User: The target is a nucleoside triphosphate pyrophosphohydrolase family protein from Nitrospirota.

Target sequence: MYEAQKMVREFHKEFDIHVAESPGLPDPKTMVLRERLIQEEFDELKEALKAENLPAIAKELADLLYVVYGTAVSYGIDMAPVFREVQRSNMSKVGGYKREDGKWVKPPTYSPARVAPILESQQKRSASGRTENRR

Starting minibinder: QKLTSKELYKENARELRRIQRRELRKRKKGKKKGGGAEDDEVEVEIQLAGWRMMKAARRLADELNSPELLKKLLQQAKDLAREVKKEIFQ

Co-folded model of the target and the binder:
């Protein structure tokens, strides 16, 4: 698990904010809450960008990351292997070429991100099942 | 007119109390139905105001360079949001 996600998980535990022990959808009100928190921090980042204030931009980027990791904590997803798989897939597109007829050809190494097996693996490692924290 | 961090903290504490008064009045008039999507919306309102208090607390404590103040204000926000939820949903 990334250090930033561990920090956010510790904050959730300290202040009784929802934490899931394994990947899964939390209740609908938690899903709505997480979406609204991300939107609010994104709106504040937009204000900092408009003001062209680099220290404020850096702070609001960190605040946005904080609530994104908070969403991962509430959905019980360890983002590290998920992000690495997305990176692997993105980099597997390198080496494509354009044919003389203009058609772009993916390299033979290309493959799409496979996230579901990663989540299934995290569900199996939990072994203790899900513990819901309600806020 | 931007509110200071302290004013934002207080404004969201007042919002929690406003939600509480609004919902308790609905129950006294017999117009409030329990359960369902309406109760979920009220719970989200409570949690959003509580989160905004915690965010304002982080800003205020950072401005004053006071980790002790941060802990106090976060605990107060948590306790207030819990109290309001309890009083509404009993």
């Amino acid at each position: 698990m990334y250090e930033a996600q561990k920090m956010v998980r510790e904050f959730h535990k300290e202040f009784d904010i929802h934490v899931a022990e394994s990947p899964g959808l939390p209740d609908p009100k938690t899903m709505v809450l997480r979406e609204r928190l991300i939107q609010e921090e994104f709106d504040e980042l937009k204000e900092a960008l408009k003001a062209e204030n680099l220290p404020a931009i850096a702070k609001e980027l960190a605040d946005l990351l904080y609530v994104v990791y908070g969403t991962a904590v509430s959905y019980g997803i360890d983002m590290a292997p998920v992000f690495r798989e997305v990176q692997r897939s993105n980099m597997s597109k390198v080496g494509g070429y354009k044919r003389e007829d203009g058609k772009w050809v993916k390299p033979p190494t290309y493959s799409p991100a496979r996230v579901a097996p990663i989540l299934e693996s995290q569900q199996k490692r939990s072994a203790s099942g899900r513990t819901e924290n309600r806020r | 007119q931007k509110l200071t961090s302290k004013e934002l903290y207080k404004e969201n504490a007042r919002e929690l109390r406003r939600i509480q008064r609004r919902e308790l009045r609905k129950r006294k008039k017999g117009k409030k139905k329990g359960g369902g999507a309406e109760d979920d919306e009220v719970e989200v309102e409570i949690q959003l105001a509580g989160w905004r208090m915690m965010k304002a607390a982080r800003r205020l404590a950072d401005e004053l360079n006071s980790p002790e103040l941060l802990k106090k204000l976060l605990q107060q926000a948590k306790d207030l949001a819990r109290e309001v939820k309890k009083e509404i949903f009993q």

Expert: Every structure and change in binding here is a prediction, not a measurement.

User: Imagine the starting binder with Gln47His, Leu48Pro, Trp51Ser and Arg52Lys. How does its affinity compare?

Expert: Predicted affinity is far lower, so the starting design remains the baseline. Originally, binder Gln47 and Leu48 rest against target Leu33, Trp51 meets target Ile17, Leu37 and Val67, and Arg52 forms a salt bridge with target Glu40. The variant cannot be placed reliably. Proline may disrupt the binder's second helix, and serine gives up a large nonpolar surface, but their effects cannot be separated.

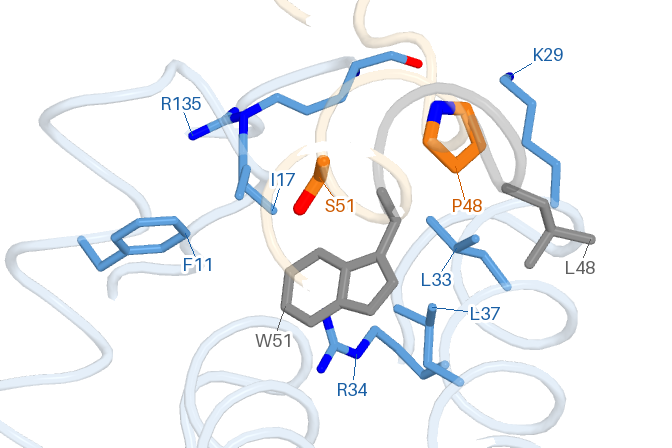
Trp51Ser and Leu48Pro, overlaid on the earlier pose near target Ile17, Leu33 and Leu37, with old side chains gray, new ones orange and target residues blue. Here and below, any dashes link polar atoms that lie close in one sampled model; the text counts only contacts that most of the models share.

User: Would ordering Lys2Asn, Gln47Phe, Arg52Ala and Met54Leu give me a better binder?

Expert: No, a far worse one is predicted, and the baseline stays. Alanine cannot keep binder Arg52's salt bridge to target Glu40, which may contribute. The side chains facing target Leu33, Phe11 and Phe15 also change, and without a dependable model of the complex the cause remains open.

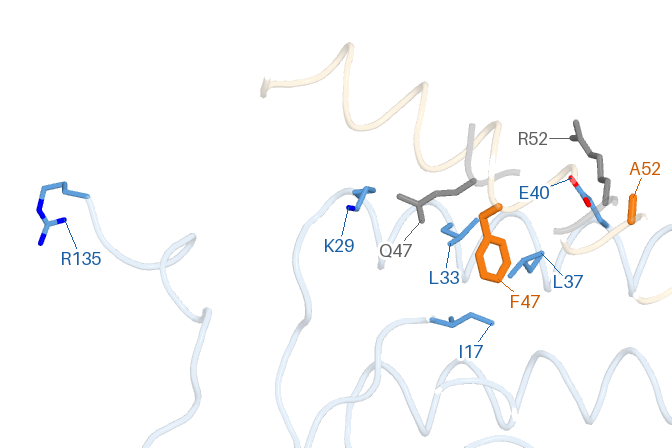
Gln47Phe and Arg52Ala, with target Leu33, Leu37 and Glu40.

User: Is Lys2His a gain-of-affinity mutation?

Expert: No, computed affinity is about the same, and it is not kept. Binder Lys2 sits in a loop and only grazes target Glu47, while histidine makes no lasting contact, so there seems little to lose.

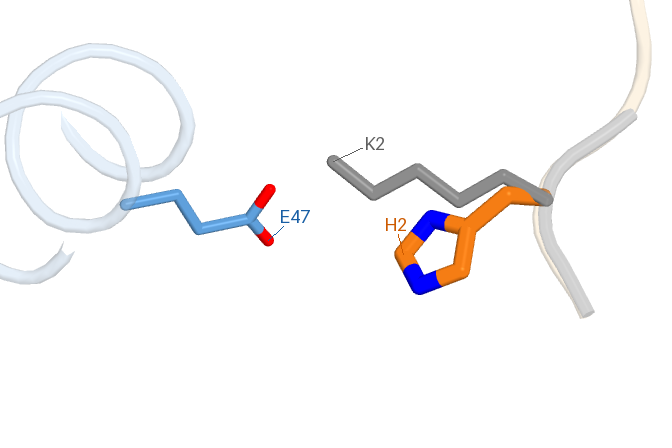
Lys2His, with target Glu47.

User: Would you expect Val44Ile, Trp51Tyr, Lys55Arg and Arg82Lys to loosen the binder's hold?

Expert: No, the predicted hold is roughly unchanged, and the baseline stands. Binder Ile44 keeps target Lys29 and Val32 but loses Arg36, and Tyr51 retains only target Leu37. Binder Arg55 pairs with target Glu40 and Glu41 instead of Glu41 and Glu44, while Lys82, in the third helix, preserves the bridge to target Asp16. Each mutation conserves its chemical class, which may be why the set is tolerated.

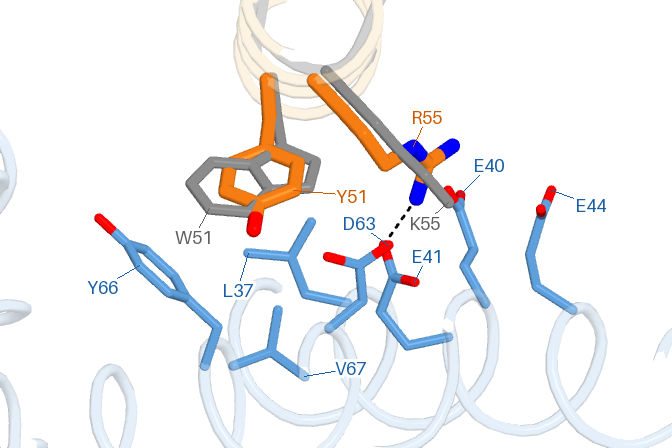
Trp51Tyr and Lys55Arg, with target Leu37, Glu40, Glu41 and Glu44.

User: What do Lys2Arg and Arg52Ile do to the strength of the complex?

Expert: They weaken it in the prediction, so neither is kept. Binder Arg2 merely brushes target Glu44, Glu47 and Glu60, while Ile52 gives up the bridge to target Glu40. Packing on target Val32 and Leu33 also thins, and binder Lys55 loses target Glu44. Glancing loop contacts probably cannot replace a well-placed charge pair.

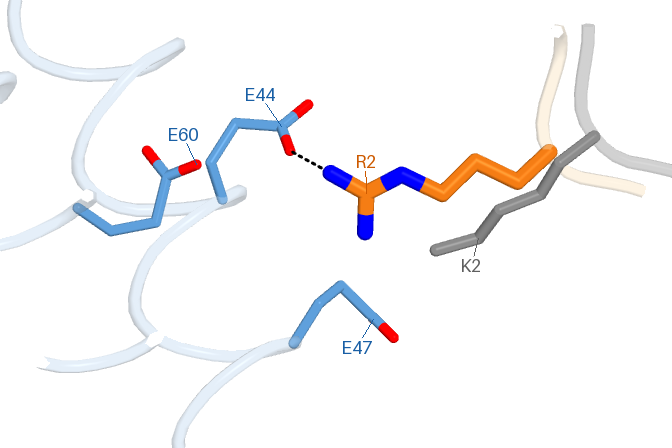
Lys2Arg, with target Glu44, Glu47 and Glu60.

User: Do Val44Ser and Arg52Glu make the binder stick better?

Expert: No, predicted binding is far worse, and the baseline holds. No trustworthy bound arrangement emerges, so any explanation is an inference. Serine shrinks the nonpolar surface that binder Val44 lays against target Lys29, Val32 and Arg36, and Glu52 would face target Glu40 with a repelling charge.

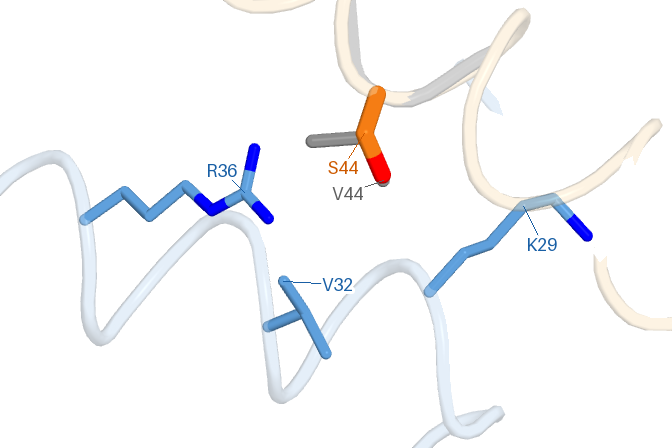
Val44Ser, overlaid on the earlier pose, with target Lys29, Val32 and Arg36.

User: Imagine a version differing only by Glu43Phe and Met54Leu. How does its affinity compare?

Expert: Predicted affinity is higher, and this becomes the baseline. Both sit in the second helix. Binder Phe43 gives up a salt bridge to target Lys29 but still lies against it, plausibly along the lysine's hydrocarbon stem. Leu54, like methionine, meets target Phe11 and Phe15. Elsewhere, binder Trp51 gains packing with target Phe11 and a hydrogen bond to target Glu41, Arg58 gains a bridge to target Asp63, and Val44 loses target Lys29. The helix may seat better, though neither mutation earns the credit alone.

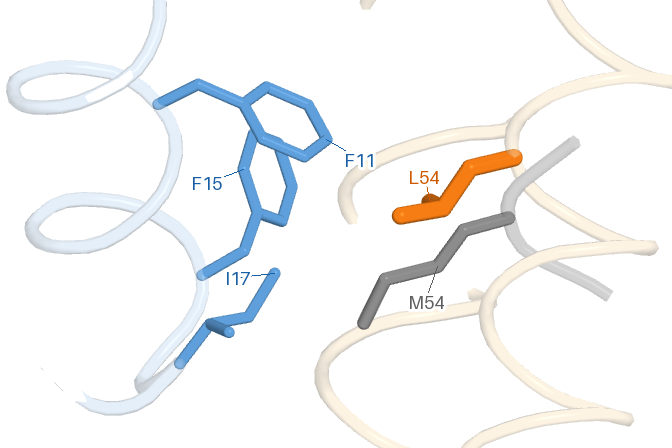
Met54Leu, with target Phe11, Phe15 and Ile17.

User: Would ordering Arg58Ala give me a better binder than I have now?

Expert: No, an equivalent one is predicted, so Arg58 stays. Alanine removes the new salt bridge to target Asp63, which suggests that this pair adds little. The cost of taking charges out of water can offset their attraction.

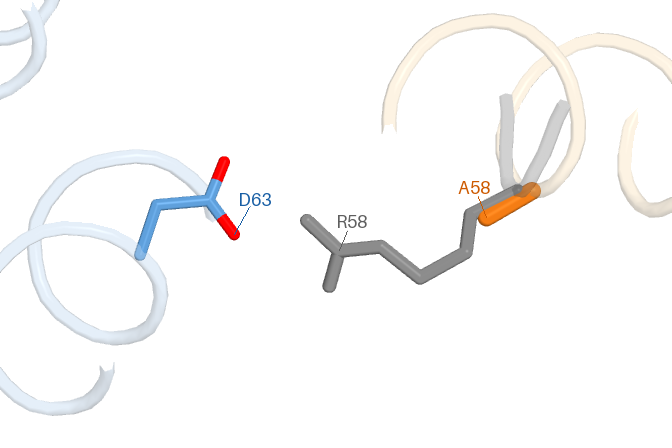
Arg58Ala, with target Asp63.

User: Is Phe43Glu with Lys55Arg a gain-of-affinity combination?

Expert: No, it sharply reduces computed affinity and is dropped. Binder Glu43 touches target Lys29 without a salt bridge. Arg55 pairs with target Glu40 and Glu41, whereas lysine reaches Glu41, Glu44 and Asp63. Binder Val44 trades target Val32 for Lys29, and Arg59 picks up target Asp63. Since the fourth step tolerates Lys55Arg, losing the ring is the likelier cause, although the backgrounds differ.

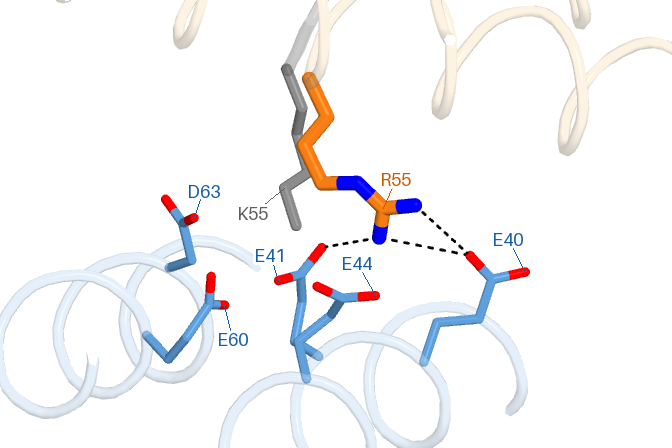
Lys55Arg, with target Glu40, Glu41, Glu44 and Asp63.

User: Would you expect Gly50Gln to loosen the hold?

Expert: No, it tightens the modelled hold and joins the baseline. Binder Gly50 has no stable contact, and glutamine only skims target Phe15, so contacts hardly explain the gain. Glycine is flexible and favors helices poorly, so replacing it may steady the second helix.

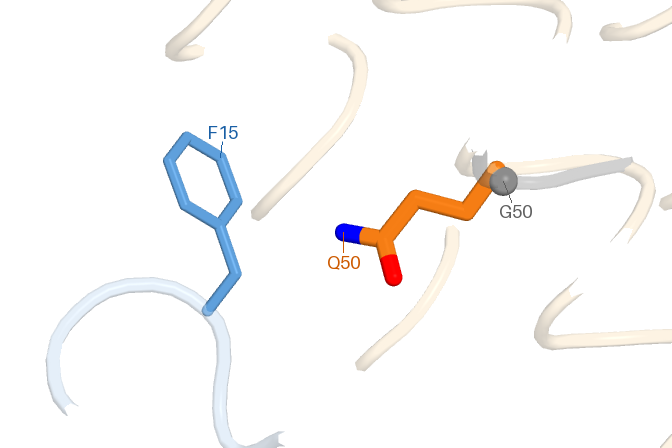
Gly50Gln, with target Phe15.

User: What do Phe43Glu, Val44Ile, Lys55Arg and Gln75Glu do to the complex?

Expert: They are predicted to weaken it, leaving the baseline unchanged. Binder Ile44 adds contact with target Arg36, and Arg55 swaps a bridge to target Glu44 for one to Glu40. However, the ring against target Lys29 is gone, and binder Glu75 brings negative charge near target Glu14, whose backbone loses its hydrogen bond from binder Lys78. Either change could outweigh the added packing.

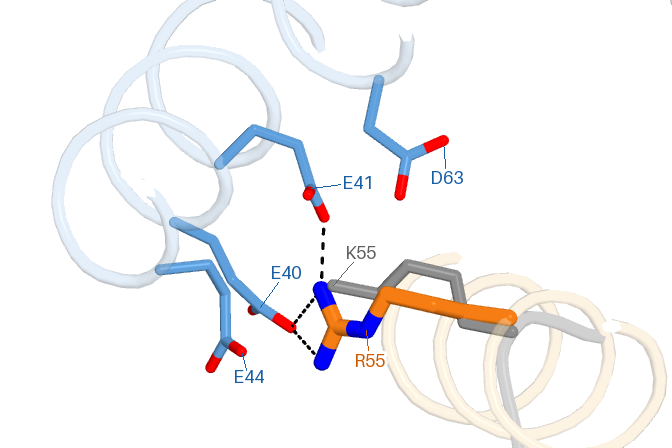
Lys55Arg, with target Glu40, Glu41 and Glu44.

User: Do Glu45Gln, Gln50Met, Leu64Ala and Asn65Gly make the binder stick better?

Expert: Yes, predicted binding improves, and all four enter the baseline. Binder Met50 settles against target Ile17, a nonpolar match replacing glutamine's faint touch on target Phe15. Gln45 just reaches target Arg36, and binder Glu41 gains a salt bridge to that arginine. Binder positions 64 and 65 make no persistent contact before or after. Methionine is a plausible contributor, but this step does not isolate it.

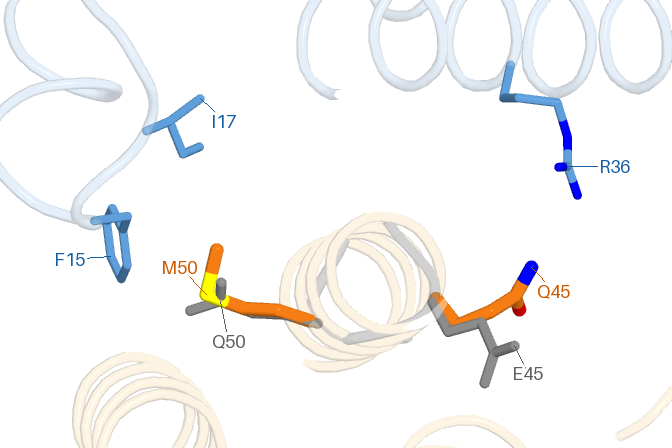
Gln50Met and Glu45Gln, with target Phe15, Ile17 and Arg36.

User: Imagine the baseline with Lys6Glu, Lys28Arg, Lys32Arg and Phe43Glu. How does its affinity compare?

Expert: Expected affinity is lower, so none carries forward. Binder positions 6 and 28, in the first helix, and 32, in a loop, have no steady partner on the target in either version. Glu43 still meets target Lys29 but offers less nonpolar surface. That points toward the lost phenylalanine, without excluding indirect effects from the others.

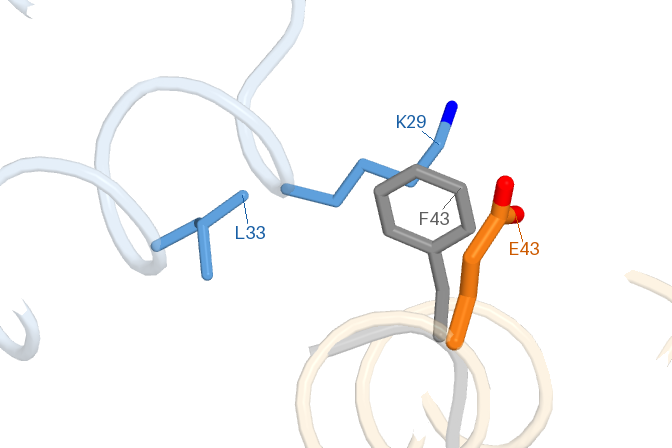
Phe43Glu, with target Lys29 and Leu33.

User: Would ordering Glu38Asp, Phe43Glu, Leu54Met and Gly65Asp give me a better binder?

Expert: No, the prediction is a far worse binder, and the baseline stays. Binder Glu43 recovers its salt bridge to target Lys29, Met54 still meets target Phe11 and Phe15, and positions 38 and 65 remain unengaged. These contacts do not explain so large a loss, but the set undoes the seventh step, suggesting that phenylalanine and leucine together fit better.

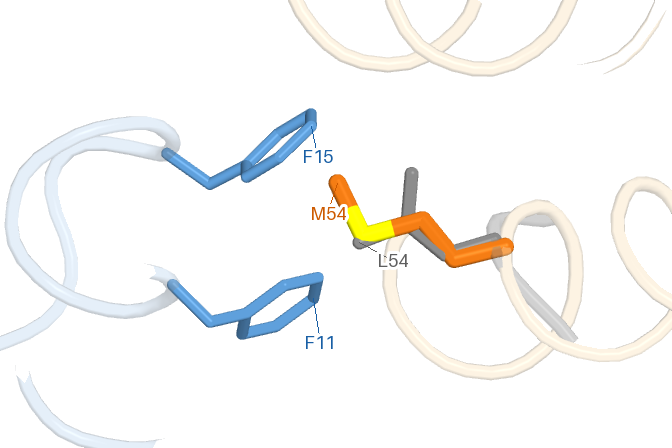
Leu54Met, with target Phe11 and Phe15.

User: Is Lys55Glu with Lys85Met a gain-of-affinity pair?

Expert: No, it greatly reduces predicted affinity and is discarded. In the baseline, binder Lys55 bridges to target Glu41, Glu60 and Asp63. Glutamate instead puts a like charge beside target Glu41 and Asp63, and binder Trp51 loses its packing against that Glu41. Met85 forfeits only a light touch on target Asp16, so the charge reversal probably dominates.

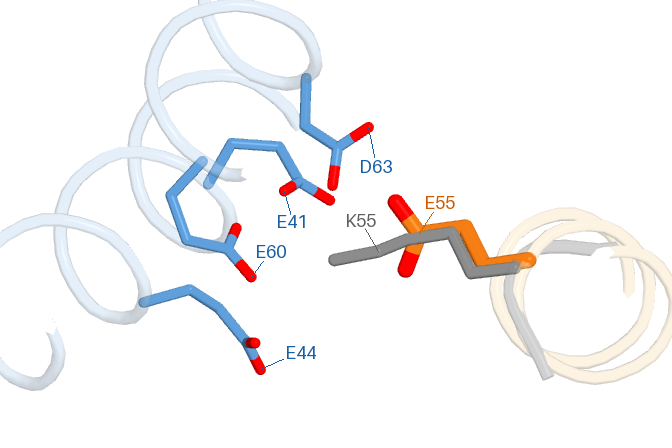
Lys55Glu, with target Glu41, Glu60 and Asp63.

User: Would you expect Lys55Arg and Lys85Glu to loosen the hold?

Expert: Yes, the computed hold loosens, and neither is kept. Binder Arg55 stays positive but pairs with target Glu40, Glu41 and Glu44, abandoning Glu60 and Asp63. Glu85, in the third helix, loses the marginal contact with target Asp16. Arginine's different geometry or the added negative charge near an acidic surface could be responsible.

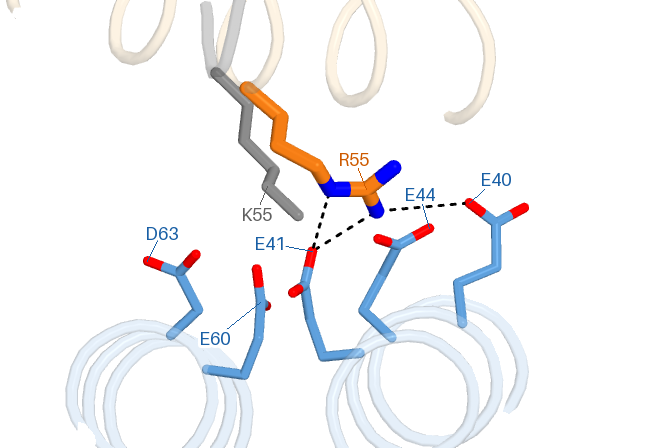
Lys55Arg, with target Glu40, Glu41, Glu44, Glu60 and Asp63.

User: Which design is best overall?

Expert: The baseline from the twelfth step, carrying Glu43Phe, Glu45Gln, Gly50Met, Met54Leu, Leu64Ala and Asn65Gly. It is predicted to bind far better than the start, with a confidently modelled interface.

Final sequence: QKLTSKELYKENARELRRIQRRELRKRKKGKKKGGGAEDDEVFVQIQLAMWRMLKAARRLADEAGSPELLKKLLQQAKDLAREVKKEIFQ

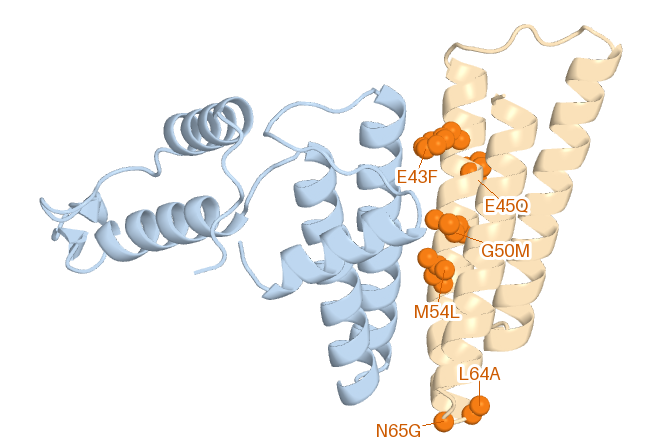
The whole final complex, with the target pale blue, the binder pale orange and side chains that differ from the start as orange spheres.

User: What does this target want from a binder?

Expert: The predictions favor a helix with a nonpolar face flanked by positive charge. Binder Phe43, Val44 and Leu48 cover the target stretch from Lys29 to Leu37. Met50 meets target Ile17, Leu54 meets target Phe11 and Phe15, and aromatic Trp51 lies among target Phe11, Leu37, Tyr66 and Val67.

Basic side chains answer the acidic surface. Binder Arg52 pairs with target Glu40, Lys55 with target Glu41, Glu60 and Asp63, and Arg59 with target Glu60. From the third helix, Lys78 and Arg82 reach target Glu14 and Asp16. Binder Arg58's bridge appears dispensable.

The predictions argue against glycine at binder position 50, returning to glutamate at 43, replacing Arg52, an acid at 55, and proline or serine on the nonpolar face. Of these warnings, only the one about glycine rests on a single mutation; the rest are inferred from combinations.